Mutations in an antibody Fv directed at a Morganellaceae single-stranded DNA-binding protein

A lysine in a helix of the target, ringed by side chains from both antibody chains, is the most distinctive residue of this site. The target is a single-stranded DNA-binding protein from Morganellaceae, possibly a single domain of it. All structures and outcomes here are computed predictions, untested by experiment.

Target: MELLNKVQLIARLGSSPKDNLKYSERNGEAMTYFSVAINRHDSEGKPITDWFNISAYGKIAEIAANFGQKGQLVYIEAKLQPTNNSCSIIMNFQTGVFRVLPNSRNTNAGAQNG

Starting Fv: VH: EVKLEESGGGLVQPGGSMKLSCAASGFNFKKYRMDWVRQSPEKGLEWVAEIQVKKGKPAIHYAESVKGRFTVSRDDSKSSVYLQMNSLRAEDTGIYYCSGVVYLYWGQGTLVTVSA VL: QVVLTQSPGIMSASPGEKVTITCSASSSLNEIYWFQQKPGTSPKLWIYSTSSLQSGVPARFRGSGSGTSYSLTISRMEAEDAATYYCQQFLQTPDTFGGGTKLEIK

Backbone model:
């Protein structure tokens, strides 16, 4: 019996993943981290930006670093990884998808809350 | 502006050895893994080896068909990656490419012919 | 290792015709890449992450698929699209390529 642990986000990159690309000294595995933003409104109509930090490992980190730039609309698949007192959003070779999406609006109008 | 240039190919007898070089420019070479890929009419494109960033001991992986015979290395001060090929076989014949930045950039290739 | 099987091996299409090239994987994948290669040149990354077009690739190209079944589609064949197309995966070592599809203009 297989259980499900999957995170899907359509969000705008808050940072360029290439800026944090590094390789582990132990085994040479690529790693990066970056933020994404989702704009919404609260129950009172006030604009809110939800920020999510994504950590990527392995070849998916290299994909994100190569093709991702701050401000781009991206589709992400990842998983939740428990940490001390919290959960991390982790992309790896088994669970990671990183895709740059066409920007359907001219400029960054849909992401101006960030 | 990004440029990868392979060299060192040629004609070699079965059982012989050859060293290929790939010189890179136009990107931050030491931050990226590099791959060797070869191409032949019989097998098409075939991944040969990868070498990760050199920070201590880089991770290196080989295709099963070349493991034990080929050795990949890199020299970040020269922005170069190398492929030492030993115990060459006719099936190793092909055009050898280096590729960087997760297959985004490819060199023009260098021909290796292994023939008696 | 993940075996990628492309179909067809060779095909011809007239200008304006819709073209579909398939790539079947022996086990489920997250993403695949497509490369275009013309005679005498190196492969060029054409589609990354299954469906994202590389810079400079005409909008008539589309990539799609998931799991074990992927495709590259040209909505309207142009003479310049004649080339060999390769699918590839590199998320699971060893990295593997499909056998290629040679696309010719009629």
């Amino acid at each position: 019996m297989e259980l499900l642990n999957k995170v899907q986000l359509i969000a705008r990159l808050g940072s360029s993943p290439k800026d944090n690309l590094k390789y582990s000294e132990r085994n040479g595995e690529a790693m990066t981290y970056f933020s994404v933003a989702i704009n919404r409104h609260d129950s009172e109509g006030k604009p809110i930006t939800d920020w999510f930090n994504i950590s990527a490992y392995g070849k998916i980190a290299e994909i994100a670093a190569n093709f991702g730039q701050k401000g781009q609309l991206v589709y992400i698949e990842a998983k939740l990884q428990p940490t001390n007192n919290s959960c991390s959003i982790i992309m790896n070779f088994q669970t990671g998808v990183f895709r740059v999406l066409p920007n359907s609006r001219n400029t960054n109008a849909g992401a101006q809350n960030g | 502006e990004v440029k990868l240039e392979e060299s060192g190919g040629g004609l070699v007898q079965p059982g012989g050895s050859m060293k290929l070089s790939c010189a890179a420019s136009g990107f931050n070479f030491k931050k990226y893994r590099m791959d060797w890929v070869r191409q032949s009419p019989e097998k098409g494109l075939e991944w040969v080896a990868e070498i990760q960033v050199k920070k201590g001991k880089p991770a290196i992986h080989y295709a099963e068909s070349v493991k034990g015979r080929f050795t990949v290395s890199r020299d970040d001060s020269k922005s170069s990656v190398y492929l030492q090929m030993n115990s060459l076989r006719a099936e190793d014949t092909g055009i050898y490419y280096c590729s960087g930045v997760v297959y985004l950039y490819w060199g023009q290739g260098t021909l290796v012919t292994v023939s008696a | 290792q993940v075996v990628l099987t492309q179909s067809p091996g060779i095909m011809s299409a007239s200008p304006g015709e819709k073209v579909t090239i398939t790539c079947s994987a022996s086990s489920s994948l997250n993403e695949i890449y497509w490369f275009q290669q013309k005679p005498g040149t190196s492969p060029k990354l054409w589609i990354y992450s299954t469906s994202s077009l590389q810079s400079g690739v005409p909008a008539r190209f589309r990539g799609s698929g998931s799991g074990t079944s992927y495709s590259l589609t040209i909505s309207r064949m142009e003479a310049e699209d004649a080339a060999t197309y390769y699918c590839q995966q590199f998320l699971q070592t060893p990295d593997t390529f499909g056998g290629g599809t040679k696309l010719e203009i009629k």

Numbering is sequential along each chain. Binder residues are labelled heavy or light, and all others belong to the target. The lysine, Lys59, lies in a helical stretch with Glu62, Ile63, Asn66 and Phe67, flanked by the segments around Tyr23 and Arg99. Each step mutates the reference, meaning the best design so far, and is compared with it.

Step 1. Heavy K57Q with light N30M is predicted to destabilize the complex greatly. In the reference, heavy Lys57 only grazes Glu25 and Arg26, whereas light Asn30 in CDR-L1 hydrogen-bonds to the backbone of Phe93, Gln94 and Gly96. Methionine lacks the amide for these bonds, a likely cause, although the mutant cannot be placed reliably on the target. The starting design remains the reference.

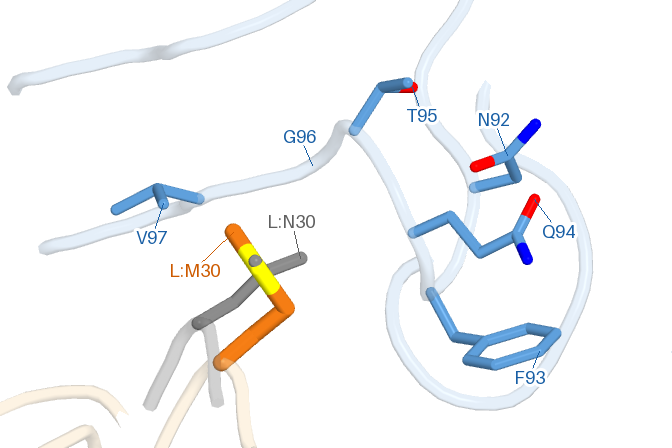
Light N30M beside target residues Asn92 to Val97, with the old side chain in gray, the new one in orange and the target in blue. The close-ups each come from a single predicted structure, whose polar contacts are dashed; the description keeps to bonds found in a majority of the models.

Step 2. With heavy V53P and light T93Y, predicted affinity increases. Heavy Pro53 in CDR-H2 rests against Tyr23 as the valine did, and neighboring heavy Gln52 now joins it. In CDR-L3, light Tyr93 trades the threonine's hydrogen bond to Lys59 for packing against that residue. Proline may stiffen its loop, and an aromatic ring suits the lysine's aliphatic stem, but their contributions are not separated. Both are carried forward.

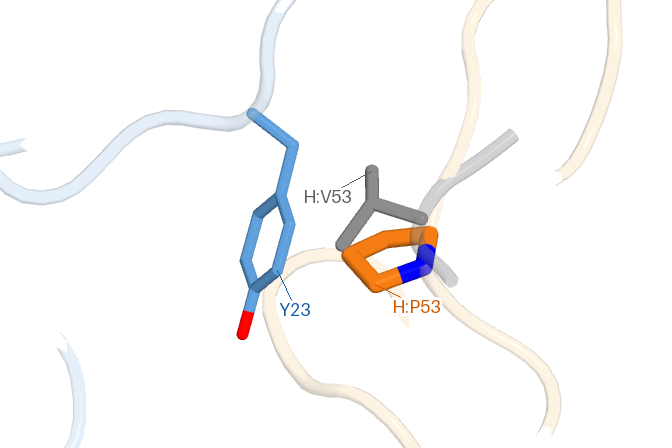
Heavy V53P with target Tyr23.

Step 3. Heavy V102T alone is favored by the calculation. The CDR-H3 valine merely lies against Glu62, while threonine, of nearly the same shape, hydrogen-bonds to Glu62 and Asn66. A hydroxyl thus appears to suit this polar patch better than a methyl. At Lys59, light Tyr93 gains a hydrogen bond and light Asp95 loses its salt bridge. The mutant becomes the reference.

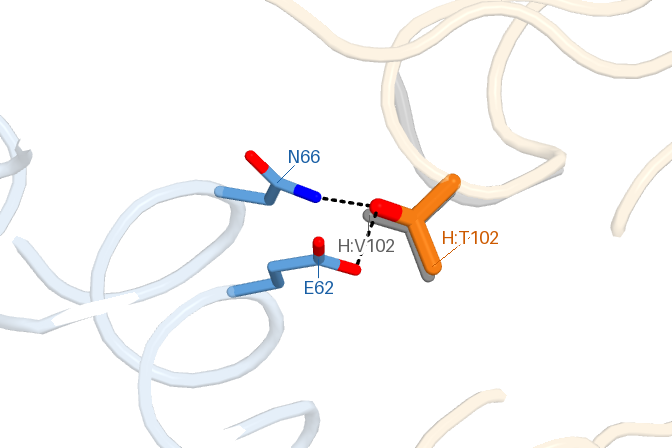
Heavy V102T with target Glu62 and Asn66.

Step 4. Predicted affinity is much lower with light E31L and L91Y. Light Glu31 in CDR-L1 had formed a salt bridge with Arg99 and a hydrogen bond to the Phe98 backbone, neither of which a leucine side chain can supply. Light Tyr91 adds bulk where leucine lay against Lys59. No dependable model of the complex emerges, so either could be responsible, and both are dropped.

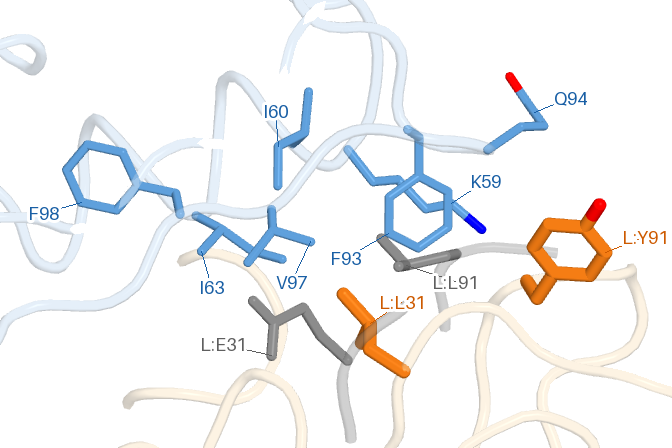
Light E31L and L91Y among target residues including Lys59, Ile63, Val97 and Phe98.

Step 5. Light F90I on its own is predicted to be harmful. The CDR-L3 phenylalanine spans Lys59 and Ile63. Isoleucine keeps the packing and main-chain hydrogen bond with Lys59 but no longer reaches Ile63, perhaps because it branches close to the backbone. Light Tyr33 picks up Ile63 and light Asp95 regains its salt bridge, but light Asn30 and Tyr93 lose hydrogen bonds to Phe93 and Lys59, respectively. The reference stands.

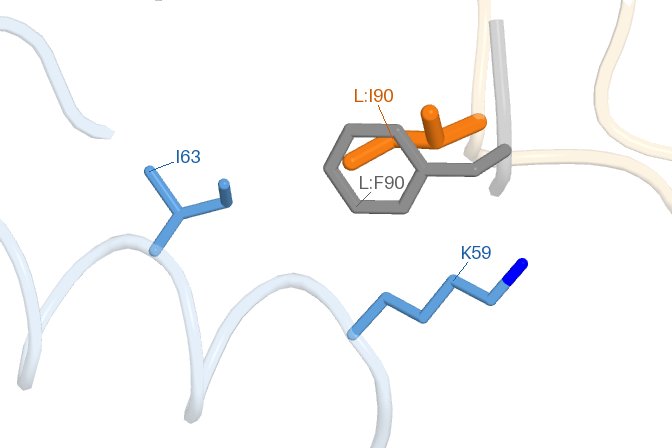
Light F90I with target Lys59 and Ile63.

Step 6. Heavy Q52N, heavy V101I and light F90L together are predicted to stabilize the complex. Heavy Asn52 stays against Tyr23, and this shorter amide adds a hydrogen bond to the Gly28 backbone. Heavy Ile101 preserves the valine's contacts with Asn66. Light Leu90 gives up the main-chain bond to Lys59 but, unlike isoleucine, covers both Lys59 and Ile63. Credit cannot be divided among the three, and all enter the reference.

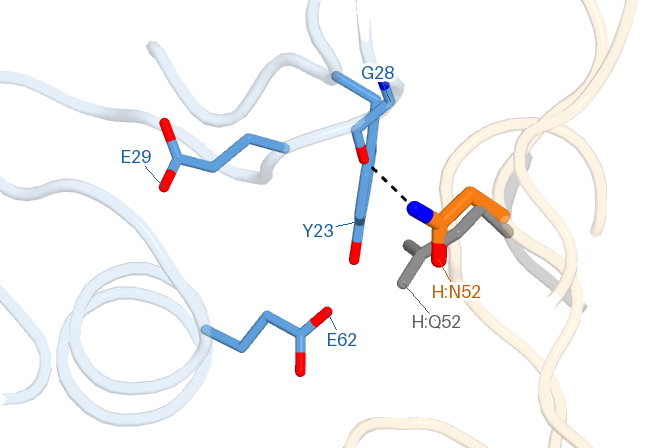
Heavy Q52N with target Tyr23, Gly28, Glu29 and Glu62.

Step 7. The calculation disfavors heavy R33Y with light E31Q. Heavy Arg33 in CDR-H1 forms a salt bridge with Glu62, despite lying near the positive Lys59. Tyrosine packs against both but cannot pair charges, and heavy Thr102 also loses hold of Glu62. Light Gln31 exchanges the Arg99 salt bridge for a hydrogen bond to the Gly96 backbone. Removing these ion pairs plausibly explains the decline, and neither mutation is kept.

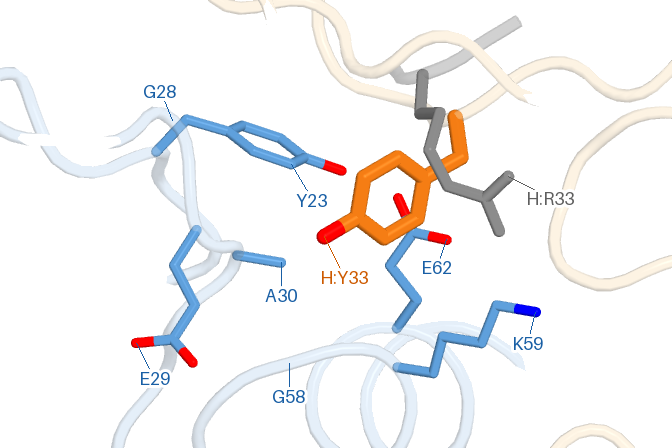
Heavy R33Y among target residues including Tyr23, Lys59 and Glu62.

Step 8. Heavy K55R, heavy T102H and light E31W bring a large decrease in predicted affinity. Heavy Arg55 largely leaves Glu25, where the lysine had packed. Heavy His102 lies against the helix without the threonine's hydrogen bonds. Light Trp31 covers Ile60, Ile63 and Val97 but forfeits the Arg99 salt bridge, and heavy Glu50 loses its own with Lys59. Extra packing seems a poor exchange for these polar contacts, and the set is discarded.

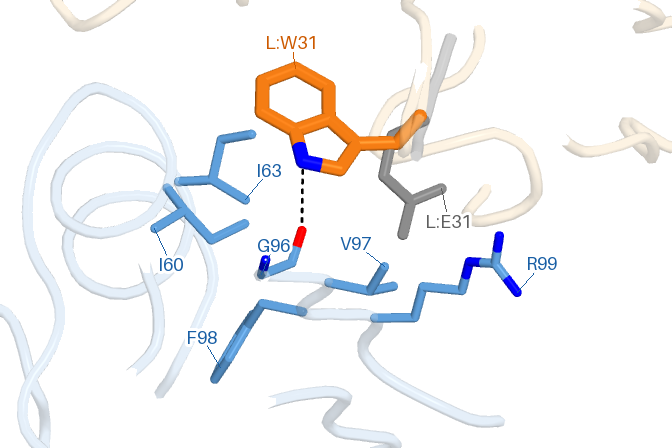
Light E31W among target residues including Ile60, Ile63, Val97 and Arg99.

Step 9. Predicted affinity decreases with heavy P53S, light Y33G and light S51T. Heavy Ser53 still meets Tyr23, and light position 51 stays at the fringe of Arg99. The clearest change is at light position 33 in CDR-L1, where glycine removes the ring that covered Ile63. Uncovering this hydrophobic residue may be the cost, as may a looser CDR-H2 without proline. The reference is unchanged.

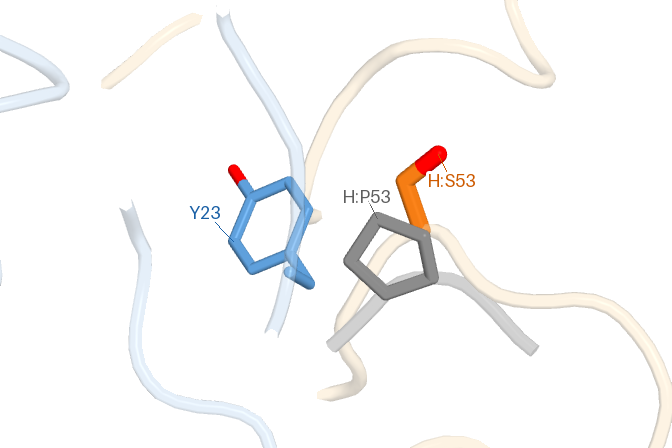
Heavy P53S with target Tyr23.

Step 10. Heavy Y32F, light Y48R and light S49L are strongly disfavored by the calculation. The mutant's placement is too uncertain to read contacts from. In the reference, heavy Tyr32 touches Leu21, framework residue light Tyr48 packs against Phe67, and light Ser49 in CDR-L2 hydrogen-bonds with Phe98 and Arg99. A charge beside Phe67 or a bulky leucine against the strand could each be disruptive. None is retained.

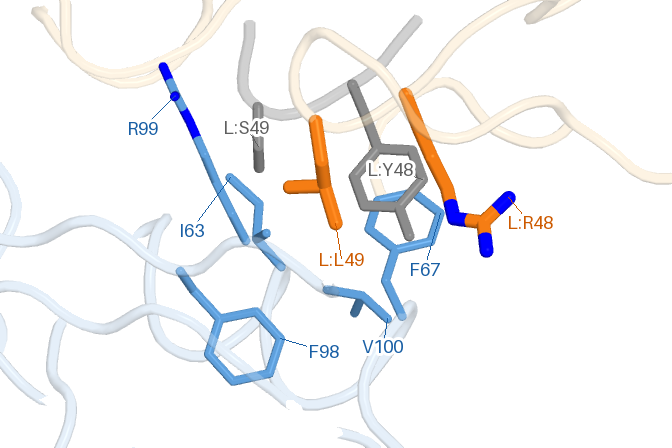
Light S49L and Y48R among target residues including Phe67, Phe98 and Arg99.

Step 11. For heavy Y32R with light S52N, predicted affinity is higher. Heavy Arg32 in CDR-H1 keeps the tyrosine's contact with Leu21 and extends to hydrogen-bond with Asn66 and the backbone of the terminal Gly114. Light Asn52 in CDR-L2 preserves the serine's bond to the Val100 backbone and adds packing there. Both build on existing contacts, which may outweigh peripheral losses such as heavy Leu104 leaving Phe67. The pair joins the reference.

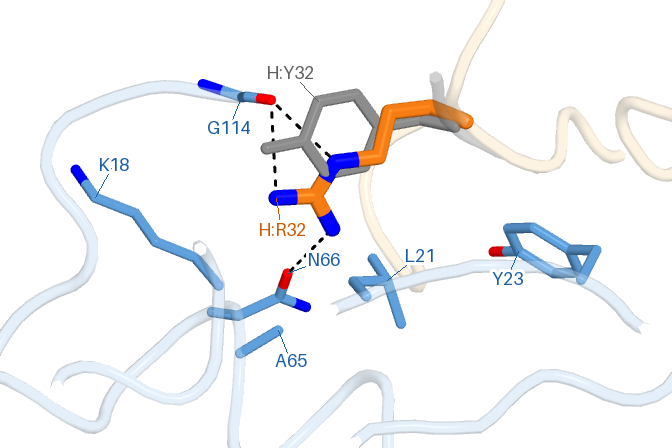
Heavy Y32R among target residues including Leu21, Asn66 and Gly114.

Step 12. Heavy R33Y with heavy N52Q is predicted to be very harmful. Heavy Tyr33 touches Tyr23, Ala30, Lys59 and Glu62 and forms hydrogen bonds, yet the Glu62 salt bridge is gone. Heavy Gln52 loses the asparagine's Tyr23 packing and Gly28 hydrogen bond, and heavy Thr102 no longer bonds to Asn66. The tyrosine's broader contact apparently cannot compensate, and the reference stays.

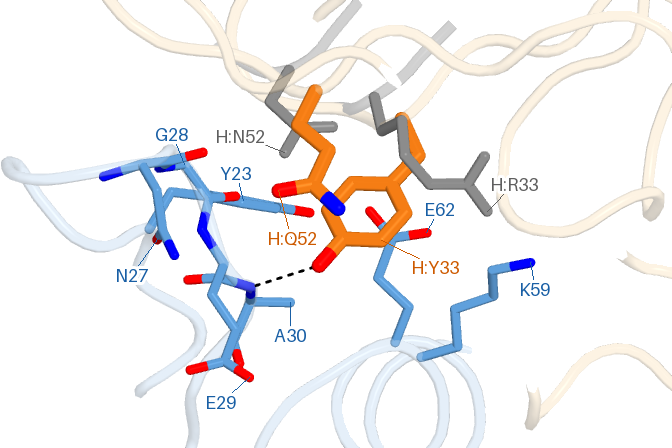
Heavy R33Y and N52Q among target residues including Tyr23, Gly28, Ala30 and Glu62.

Step 13. Combining heavy R33Y with light L90F lowers predicted affinity sharply. Light Phe90 covers Lys59 and Ile63 and restores its earlier main-chain bond, so its contacts show no obvious defect. Heavy Tyr33 packs against Tyr23, Lys59 and Glu62, again without the salt bridge. That loss recurs in steps 7, 12 and 13 and is the likelier cause, although R33Y is not tested alone. Both mutations are dropped.

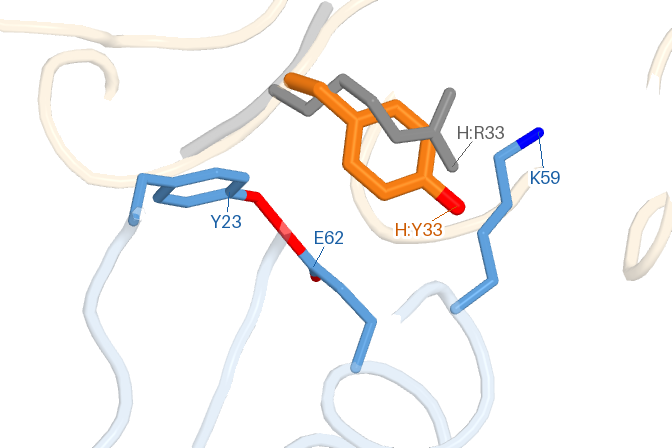
Heavy R33Y with target Tyr23, Lys59 and Glu62.

Step 14. Light Q54I and L90D are predicted to destabilize the complex severely. Light Ile54 in CDR-L2 gains packing against Phe67, which the glutamine only brushed, but light Leu45 loses it. Light Asp90 stays beside Lys59 without forming a salt bridge and loses Ile63, while heavy Thr102 loses its bond to Glu62. As in step 5, reaching Ile63 appears to matter, and a carboxylate probably suits that surface poorly. The reference is retained.

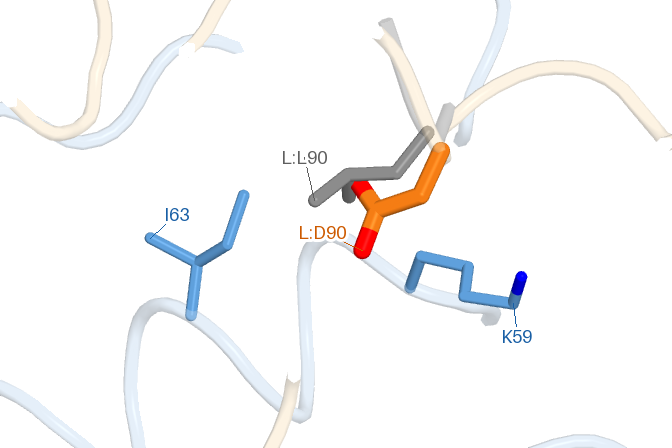
Light L90D with target Lys59 and Ile63.

Step 15. Predicted affinity is lower for heavy L104F with light E31D and L91D. Heavy Phe104 in CDR-H3 contacts Phe67 in place of Ala111. The shorter light Asp31 keeps the Arg99 salt bridge but not the packing against Val97 and Arg99, and light Asp91 abandons the leucine's contacts with Lys59 and Ile60. Charge alone seems insufficient where nonpolar contact is lost. None is carried forward.

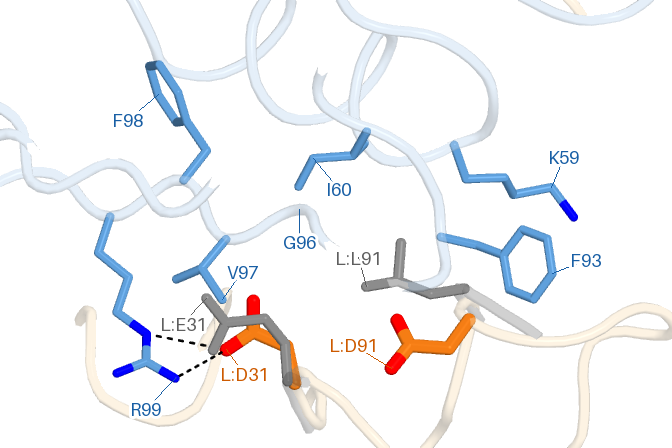
Light E31D and L91D among target residues including Lys59, Ile60, Val97 and Arg99.

Step 16. The calculation heavily disfavors heavy N52D, heavy K54R and light D95Y. Heavy Asp52 remains against Tyr23 but loses the Gly28 bond, consistent with its lack of an amide donor. Heavy Arg54 keeps the lysine's Glu25 contacts and adds a bond to the Arg26 backbone. Light Tyr95 packs against and hydrogen-bonds to Lys59, giving up the salt bridge. The losses presumably dominate, and the reference holds.

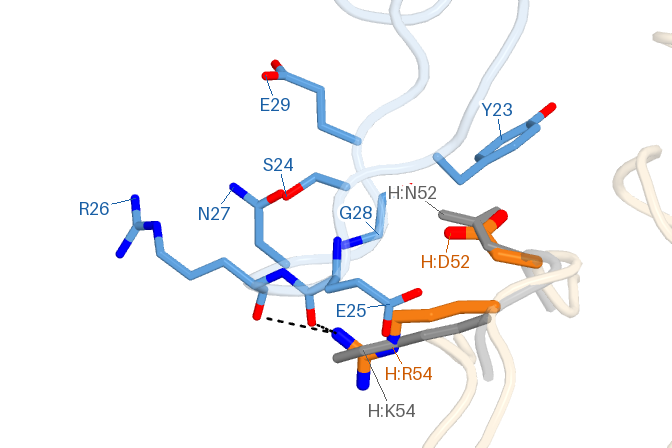
Heavy K54R and N52D beside target residues Tyr23 to Glu29.

The best design is the one from step 11, carrying heavy Y32R, Q52N, V53P, V101I and V102T, and light S52N, F90L and T93Y. Its predicted affinity is far higher than at the start, and its interface is modelled with confidence.

Final Fv: VH: EVKLEESGGGLVQPGGSMKLSCAASGFNFKKRRMDWVRQSPEKGLEWVAEINPKKGKPAIHYAESVKGRFTVSRDDSKSSVYLQMNSLRAEDTGIYYCSGITYLYWGQGTLVTVSA VL: QVVLTQSPGIMSASPGEKVTITCSASSSLNEIYWFQQKPGTSPKLWIYSTSNLQSGVPARFRGSGSGTSYSLTISRMEAEDAATYYCQQLLQYPDTFGGGTKLEIK

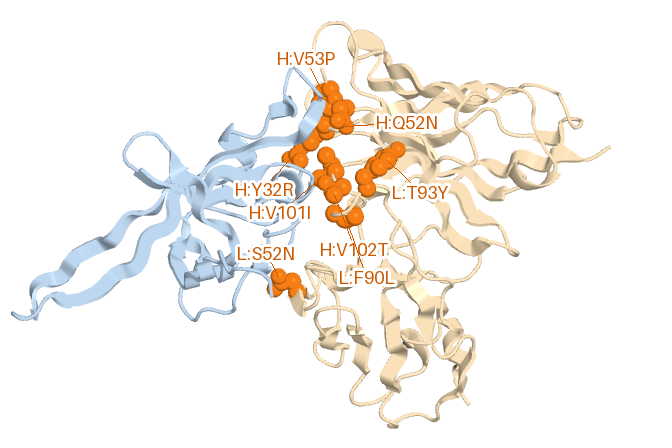
The final complex, with the target in pale blue, the binder in pale orange and side chains that differ from the start as orange spheres.

The predictions favor a binder that matches the target's charges: heavy Glu50 and light Asp95 at Lys59, heavy Arg33 at Glu62, and light Glu31 at Arg99. They also favor nonpolar cover, from light Leu90, Leu91 and Tyr33 over Lys59, Ile60 and Ile63, light Leu45 and Tyr48 on Phe67, and heavy Pro53 on Tyr23. Hydrogen bonding completes the interface, with a small hydroxyl at heavy 102 for Glu62 and Asn66, a long donor at heavy 32, and asparagines at heavy 52, light 30 and light 52 for exposed backbone.

The calculation generally disfavors trading salt bridges for bulk, placing aspartate at light 90 or 91, and withdrawing side chains from Ile63. Only heavy V102T and light F90I are tested singly, so the other preferences are inferred from combined mutations and modelled contacts.